# Editing a nanobody against ADP ribosylation factor 3

Target, ADP ribosylation factor 3: MGNIFGNLLKSLIGKKEMRILMVGLDAAGKTTILYKLKLGEIVTTIPTIGFNVETVEYKNISFTVWDVGGQDKIRPLWRHYFQNTQGLIFVVDSNDRERVNEAREELMRMLAEDELRDAVLLVFANKQPPSHHPPSHHPPSPTPPHPAHPILTPLPTPHRHSPQPPLIPPQDLPNAMNAAEITDKLGLHSLRHRNWYIQATCATSGDGLYEGLDWLANQLKNKK

Starting nanobody (numbered sequentially, as is the target): QVQLVESGGGVVQPGRSLRLSCAASGSISSIAVMGWYRQAPGKQRELVASIYIETGSTNYADSVKGRFTISRDNSKNTMYLQMNSLKPEDTAVYYCYALQESKEGAKPSGVDEYWGQGTQVTVSS

Modelled complex:
């Protein structure tokens, strides 16, 4: 499985440094996707409280992942990661109707960044397994990590998290948004001069990841 | 696969009304979203209104809320845009669109999009 994604990226391996950003609201499935790619060791960097960055280096390609949303004061730190970015993956939880408008707003803020104006956009409409019940006790946003001692503070993972097997298989949920609804609710057809594509995925099974990355790799190999 | 045919555009005075129609034909059973975009000369195209077929919910641009109404006649596979209280800034080419979920076998995969040819709406005194 990891080898098939490495094979997709072969056409991008070269002398020029390249970054692929993968962003979305917390709990959209980004870390699960990153583990599923099996491209290398995931390195977590914590530049400040409330902003964790996960990175995988694969040859000249850097996959860099963080949650959008949260405090506006940390957004200037994101600009460090916009350099050499030619691909942007935006992950949306297909079951999270309550936050799809927030996801749209964050996507549009990212796409308005000058350094990202030429980036190719891949949207993953990601299906996740049902929660085991108790999200009713709403813990919410991830607690920001304490910056004092990395070994003494828990890493700020979504608590469902650590890449464990799903507790139950993915299931069709009656209220899930399909990719057409997500396309419209994110406003993707208003995008001007943006090369974009949407792919339905299930990160825990890996469904759709190959197809999405194949599209992305083909778009990126044709860039200068 | 899906063909969209628009009608109802024209030239009207400010304050008047028009009704645009968009007839869908072909493989229409899996259409998930229909709606209208518009584009004035020299401007980016913008969403006017959309309707989500499964739920009937609607979405409108702020500039048309309260004046425009999107609706659908399921028996005719036709979508309408009722445009009331028209203003000169509503002048544009209006494009009907439809989004259909793509499948590979039984699994959803991506999204197919279809666009009409556009119909001109001109609001001038």

Every complex described here is a computed model, and every binding outcome is a prediction drawn from such models rather than a measurement.

## Mutant 1: S102R+S109I

Is S102R+S109I predicted to damage binding to the target?

Prediction: It is; binding suffers badly, and the starting design remains the parent sequence.

Both edits lie in the binder's CDR3. Ser102 has no consistent contact with the target, while Ser109 forms a backbone-to-backbone hydrogen bond with target Ala200. The mutant cannot be placed reliably on the target, and this pair alone does not show which edit is responsible.

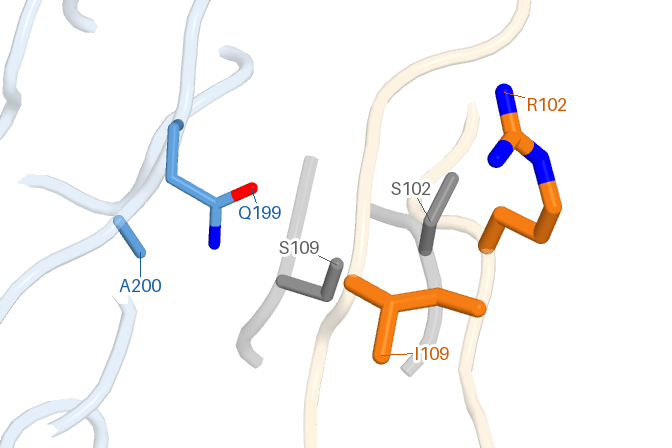
S102R+S109I near target Gln199 and Ala200, with old side chains in gray, new ones in orange and target residues in blue. These views use one predicted model apiece and draw its polar contacts as dashes; the description keeps to bonds found in a majority of the models.

## Mutant 2: Q100M

A quick check on Q100M: gain, loss, or wash?

Prediction: A large loss, so the edit is dropped.

Binder Gln100, in CDR3, makes no lasting contact with the target, yet with methionine there the model finds no dependable binding arrangement. The contacts do not explain this. Possibly the polar glutamine helps shape the loop.

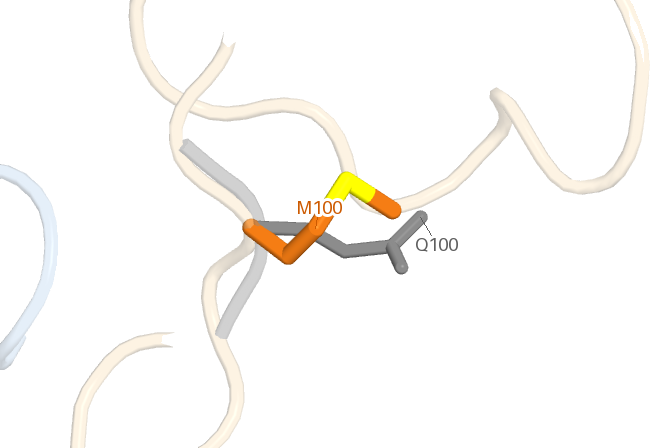
Q100M laid onto the pose of the parent sequence, with no target residue near enough to draw.

## Mutant 3: S109I

Is predicted binding better after S109I, or not?

Prediction: Not. It is far worse, and the parent sequence stays.

Even alone, this CDR3 edit leaves the binder without a reliable placement, so it could account for Mutant 1. Ser109 bonds to target Ala200 through its backbone, which isoleucine could also do in principle. The bulkier, β-branched side chain may disfavor the loop shape that this bond needs.

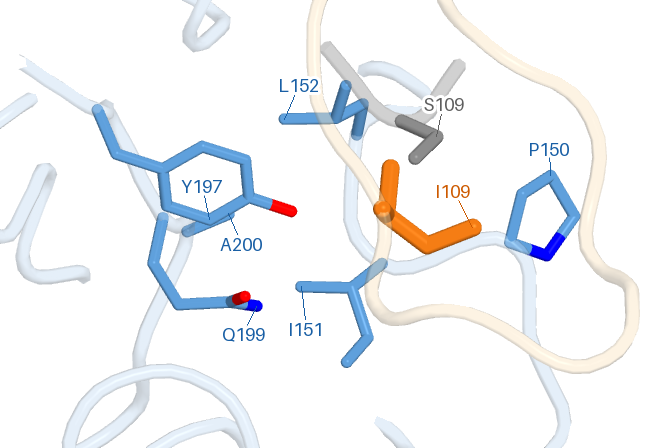
S109I with target Pro150, Ile151, Leu152, Tyr197, Gln199 and Ala200.

## Mutant 4: Q100M+S109I

Is Q100M+S109I likely to harm binding?

Prediction: Yes, it is likely to be very harmful, and neither edit is kept.

Of these CDR3 residues, only Ser109 steadily engages the target, at Ala200. As with each single edit, the double mutant yields no trustworthy complex. Neither change compensates for the other.

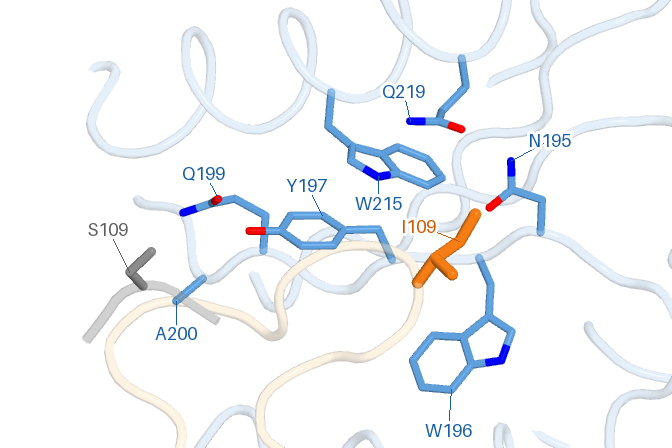
S109I in the double mutant, laid onto the pose of the parent sequence, with target residues including Tyr197, Gln199 and Ala200.

## Mutant 5: E113R

What is the likely effect of E113R?

Prediction: Likely a large loss in binding, so the parent sequence is unchanged.

Glu113 in the binder's CDR3 rests against target His189 and hydrogen-bonds to it. Arginine reverses the charge and lengthens the side chain, and the binder's placement becomes uncertain. Its bulk, its charge or both may be unsuitable beside the histidine.

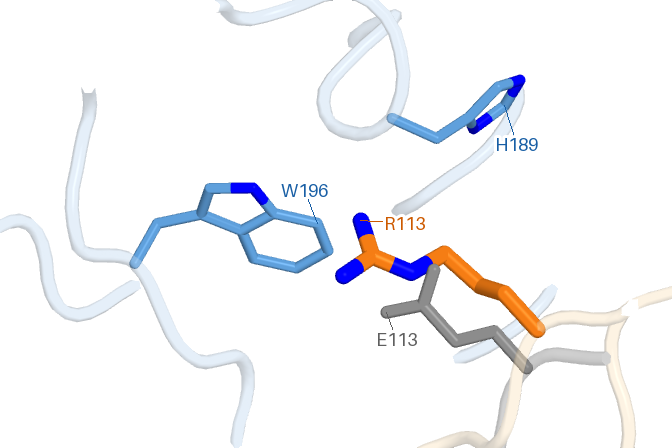
E113R with target His189 and Trp196.

## Mutant 6: Y52E

Would Y52E be expected to mature affinity?

Prediction: No, it sharply erodes modelled affinity and is discarded.

Binder Tyr52, in CDR2, lies against target Glu181. With glutamate in its place, no convincing complex emerges. The edit removes an aromatic surface and brings a negative charge toward a target helix bearing Glu181 and Asp184, so lost packing and repulsion are both plausible causes.

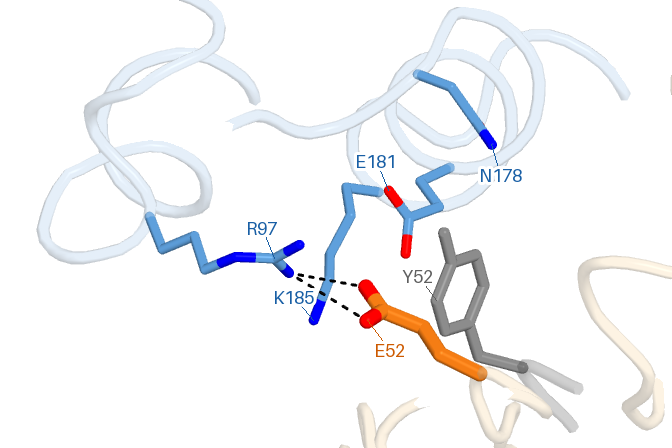
Y52E with target Arg97, Asn178, Glu181 and Lys185.

## Mutant 7: E113S

Is E113S predicted to damage binding to the target?

Prediction: It isn't; binding improves greatly, and E113S enters the parent sequence.

Serine gives up the hydrogen bond from binder Glu113 to target His189 and only grazes that residue. Binder Leu99 also loses contact with the histidine. These losses do not themselves explain a gain. One inference is that holding a charged group here, partly shielded from water, costs more than its hydrogen bond repays. A preference for a small, neutral residue also fits the arginine result.

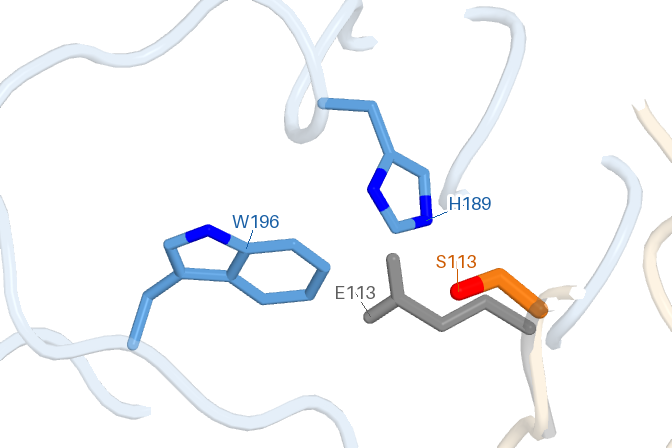
E113S with target His189 and Trp196.

## Mutant 8: S113D

A quick check on S113D: gain, loss, or wash?

Prediction: A large loss, so Ser113 stays.

Aspartate restores close contact between this CDR3 position and target His189, and binder Leu99 meets the histidine again. More contact is evidently not enough. Aspartate is short, so the result points toward charge as a liability: glutamate, arginine and aspartate all fare much worse here than serine.

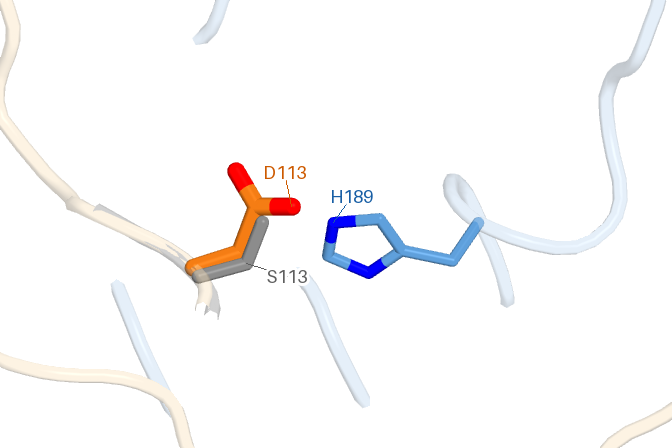
S113D beside target His189.

## Mutant 9: Y52I

Is predicted binding better after Y52I, or not?

Prediction: Not. It is much worse, and the edit is set aside.

In the current parent sequence, binder Tyr52 lies across target Glu181, Asp184 and Lys185 and hydrogen-bonds to Asp184. Isoleucine retains only the Glu181 contact. The binder also shifts, and its Tyr97 no longer presses against target Asp184. Isoleucine appears to lack the reach and polar tip that suit this charged helix face.

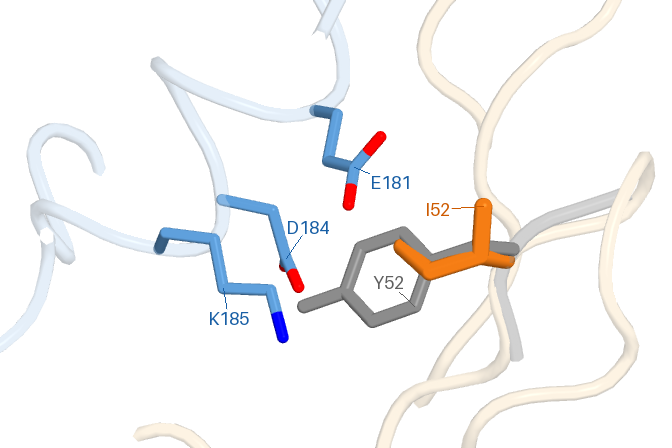
Y52I with target Glu181, Asp184 and Lys185.

## Mutant 10: Y52L

Is Y52L likely to harm binding?

Prediction: Yes, severely, so the parent sequence keeps Tyr52.

Leucine likewise reaches only target Glu181, losing Lys185 and the contact and hydrogen bond with Asp184. It branches farther from the backbone than isoleucine, so β-branching alone cannot be the problem. All three replacements suggest that CDR2 benefits from tyrosine's ring, its hydroxyl or both.

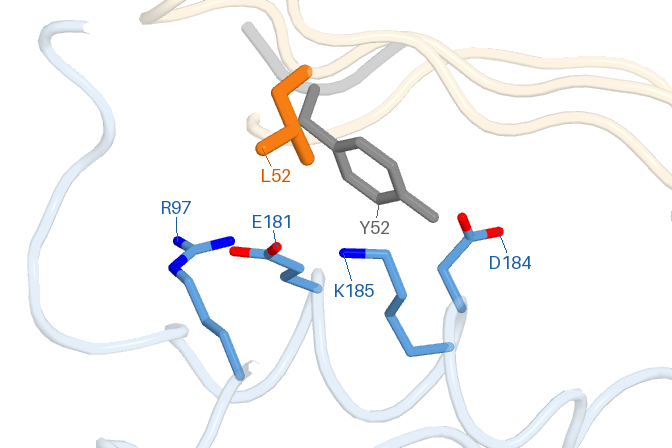
Y52L with target Arg97, Glu181, Asp184 and Lys185.

## Mutant 11: S102R

What is the likely effect of S102R?

Prediction: Likely a gain in binding, and S102R joins E113S in the parent sequence.

Where binder Ser102 has no regular partner, the longer arginine brushes target Tyr197. Elsewhere in CDR3, Glu101 gains a hydrogen bond to the backbone of target Ala180, and Tyr97 and Leu99 settle against target His189. Framework Gln44 loses contact with target Arg192. Since arginine's own contact is light, some benefit may come from the loop adjusting. An edit from a losing pair, as in Mutant 1, can thus help in another context.

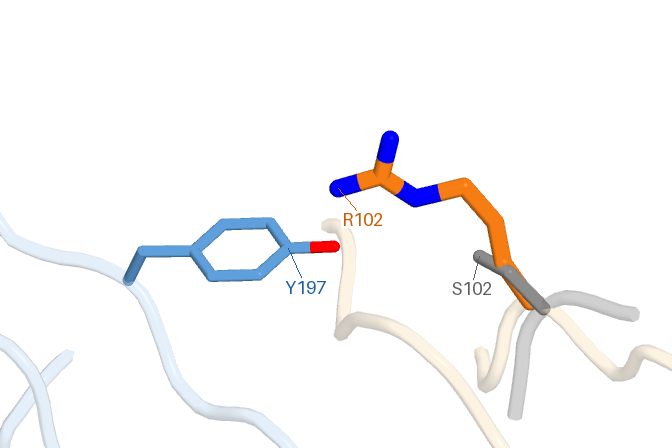
S102R beside target Tyr197.

## Mutant 12: I28V+S109I

Would I28V+S109I be expected to mature affinity?

Prediction: No, it erodes modelled affinity, and both edits are dropped.

Binder position 28, in CDR1, has no stable target contact as either isoleucine or valine. The backbone of binder Ser109 now hydrogen-bonds to target Tyr197, whereas Ile109 only skims Tyr197 and Gln199. Binder Glu101 also loses its contact and hydrogen bond with target Ala180, and binder Val111 parts from target Thr183. These changes cast suspicion on S109I without isolating it.

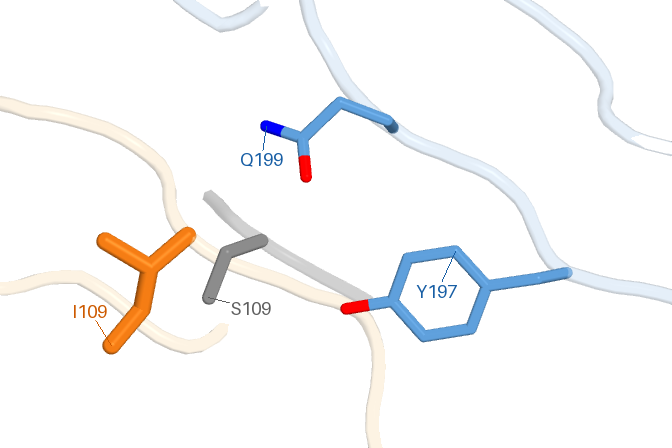
S109I in the double mutant, with target Tyr197 and Gln199.

## Mutant 13: E101I+S109N

Is E101I+S109N predicted to damage binding to the target?

Prediction: It is; binding suffers greatly, and the parent sequence stands.

Binder Glu101 contacts target Asn178 and Ala180 and hydrogen-bonds to the backbone of Ala179 and Ala180. These alanines begin a helix, where exposed backbone NH groups suit a carboxylate. Isoleucine cannot accept such bonds and keeps only the Asn178 contact.

Binder Asn109 trades the backbone bond to target Tyr197 for glancing contacts with Tyr197 through Ala200 and with Glu211. New hydrogen bonds link binder Arg45 to target Ser190 and binder Arg102 to target Tyr197, while binder Tyr97 and Val111 lose target His189 and Thr183, respectively. Losing the bonds at the helix end is a plausible cause, but the two edits cannot be separated.

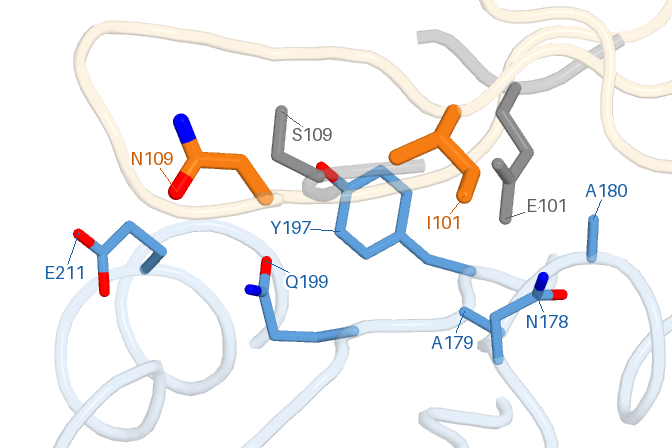
E101I+S109N with target Asn178, Ala179, Ala180, Tyr197, Gln199 and Glu211.

## Mutant 14: S109I

A quick check on S109I in the current parent sequence: gain, loss, or wash?

Prediction: A loss, so Ser109 is retained.

The backbone bond to target Tyr197 again gives way to faint contacts with Tyr197 and Gln199. Binder Glu101 loses its bond to target Ala180, and binder Tyr97 and Leu99 leave target His189, although binder Gln44 regains target Arg192. The penalty therefore does not require I28V, and it again suggests that isoleucine disturbs how CDR3 meets the target strand.

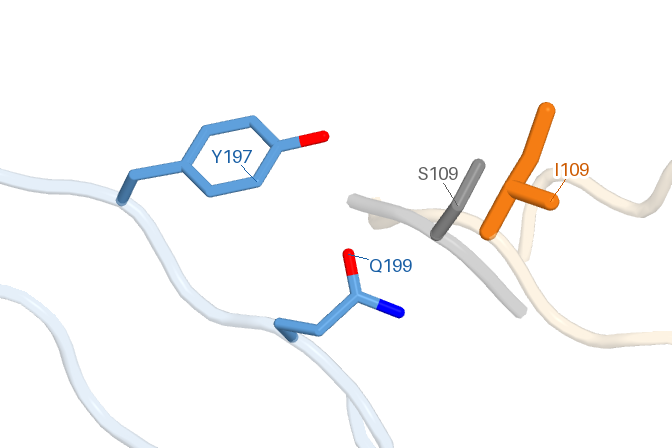
S109I with target Tyr197 and Gln199.

## Mutant 15: A32D+A106G

Is predicted binding better after A32D+A106G, or not?

Prediction: Better, yes, and both edits are carried forward.

In CDR1, Ala32 only just reaches target Asn178 and Ala180. Aspartate hydrogen-bonds to Asn178 and sits against Ala180. CDR3 position 106 has no persistent target contact before or after, though glycine may give the loop more freedom.

Binder Glu101 gains contact with target Ala179, binder Arg102 hydrogen-bonds to target Tyr197, and binder Ser109 pairs backbones with target Ala200. Meanwhile, Glu101 loses its bond to target Ala180, and binder Tyr97 and Leu99 release target His189. The new aspartate bond is an appealing explanation, but neither edit is tested alone.

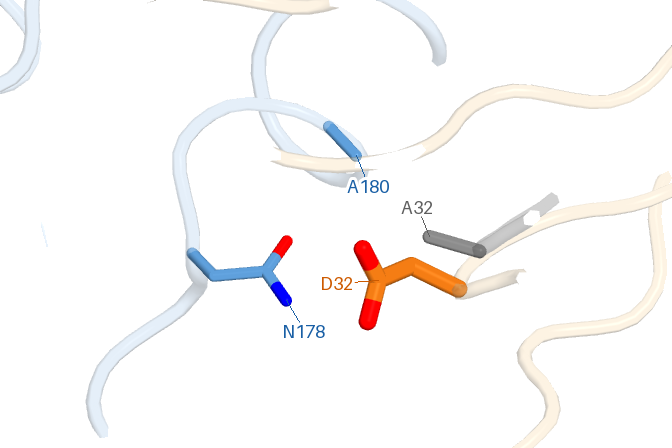
A32D with target Asn178 and Ala180.

## What this target wants from a binder

The best design is Mutant 15, which carries A32D+S102R+A106G+E113S. It is predicted to bind far better than the starting nanobody, and its interface is modelled with confidence.

Final sequence: QVQLVESGGGVVQPGRSLRLSCAASGSISSIDVMGWYRQAPGKQRELVASIYIETGSTNYADSVKGRFTISRDNSKNTMYLQMNSLKPEDTAVYYCYALQERKEGGKPSGVDSYWGQGTQVTVSS

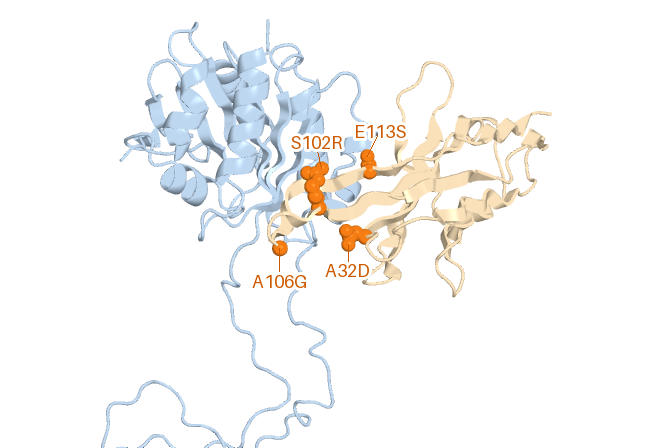
The whole final complex, with the target in pale blue, the binder in pale orange and side chains that differ from the start as orange spheres.

Along the target helix from Ala179 to Lys185, the predictions favor close packing combined with hydrogen bonds. Binder Ser50, Tyr52 and Tyr97 offer hydroxyls to target Asp184, while binder Val33 and Leu99 supply nonpolar surface. At the helix's start, acidic binder residues appear well suited: Asp32 bonds to target Asn178, and Glu101 to the backbone of target Ala179. The evidence for these two, and for binder Gly106, comes only from paired edits.

Along the target strand, the predictions favor arginine at binder position 102, reaching target Tyr197, and serine at 109, pairing with the backbone of target Ala200. Nearby, binder Val111 rests on target Ile198, and binder Lys107 forms a salt bridge with target Asp207. Framework Tyr37, Gln44, Arg45 and Trp115 engage the target around His189 and Ser190, where a small, neutral serine is preferred at binder position 113.

The predictions disfavor charge at binder position 113, aliphatic or acidic replacements for Tyr52, isoleucine at 109, methionine at 100 and the pair E101I+S109N. They do not consistently reward extra contact with target His189, which accompanies gains and losses alike.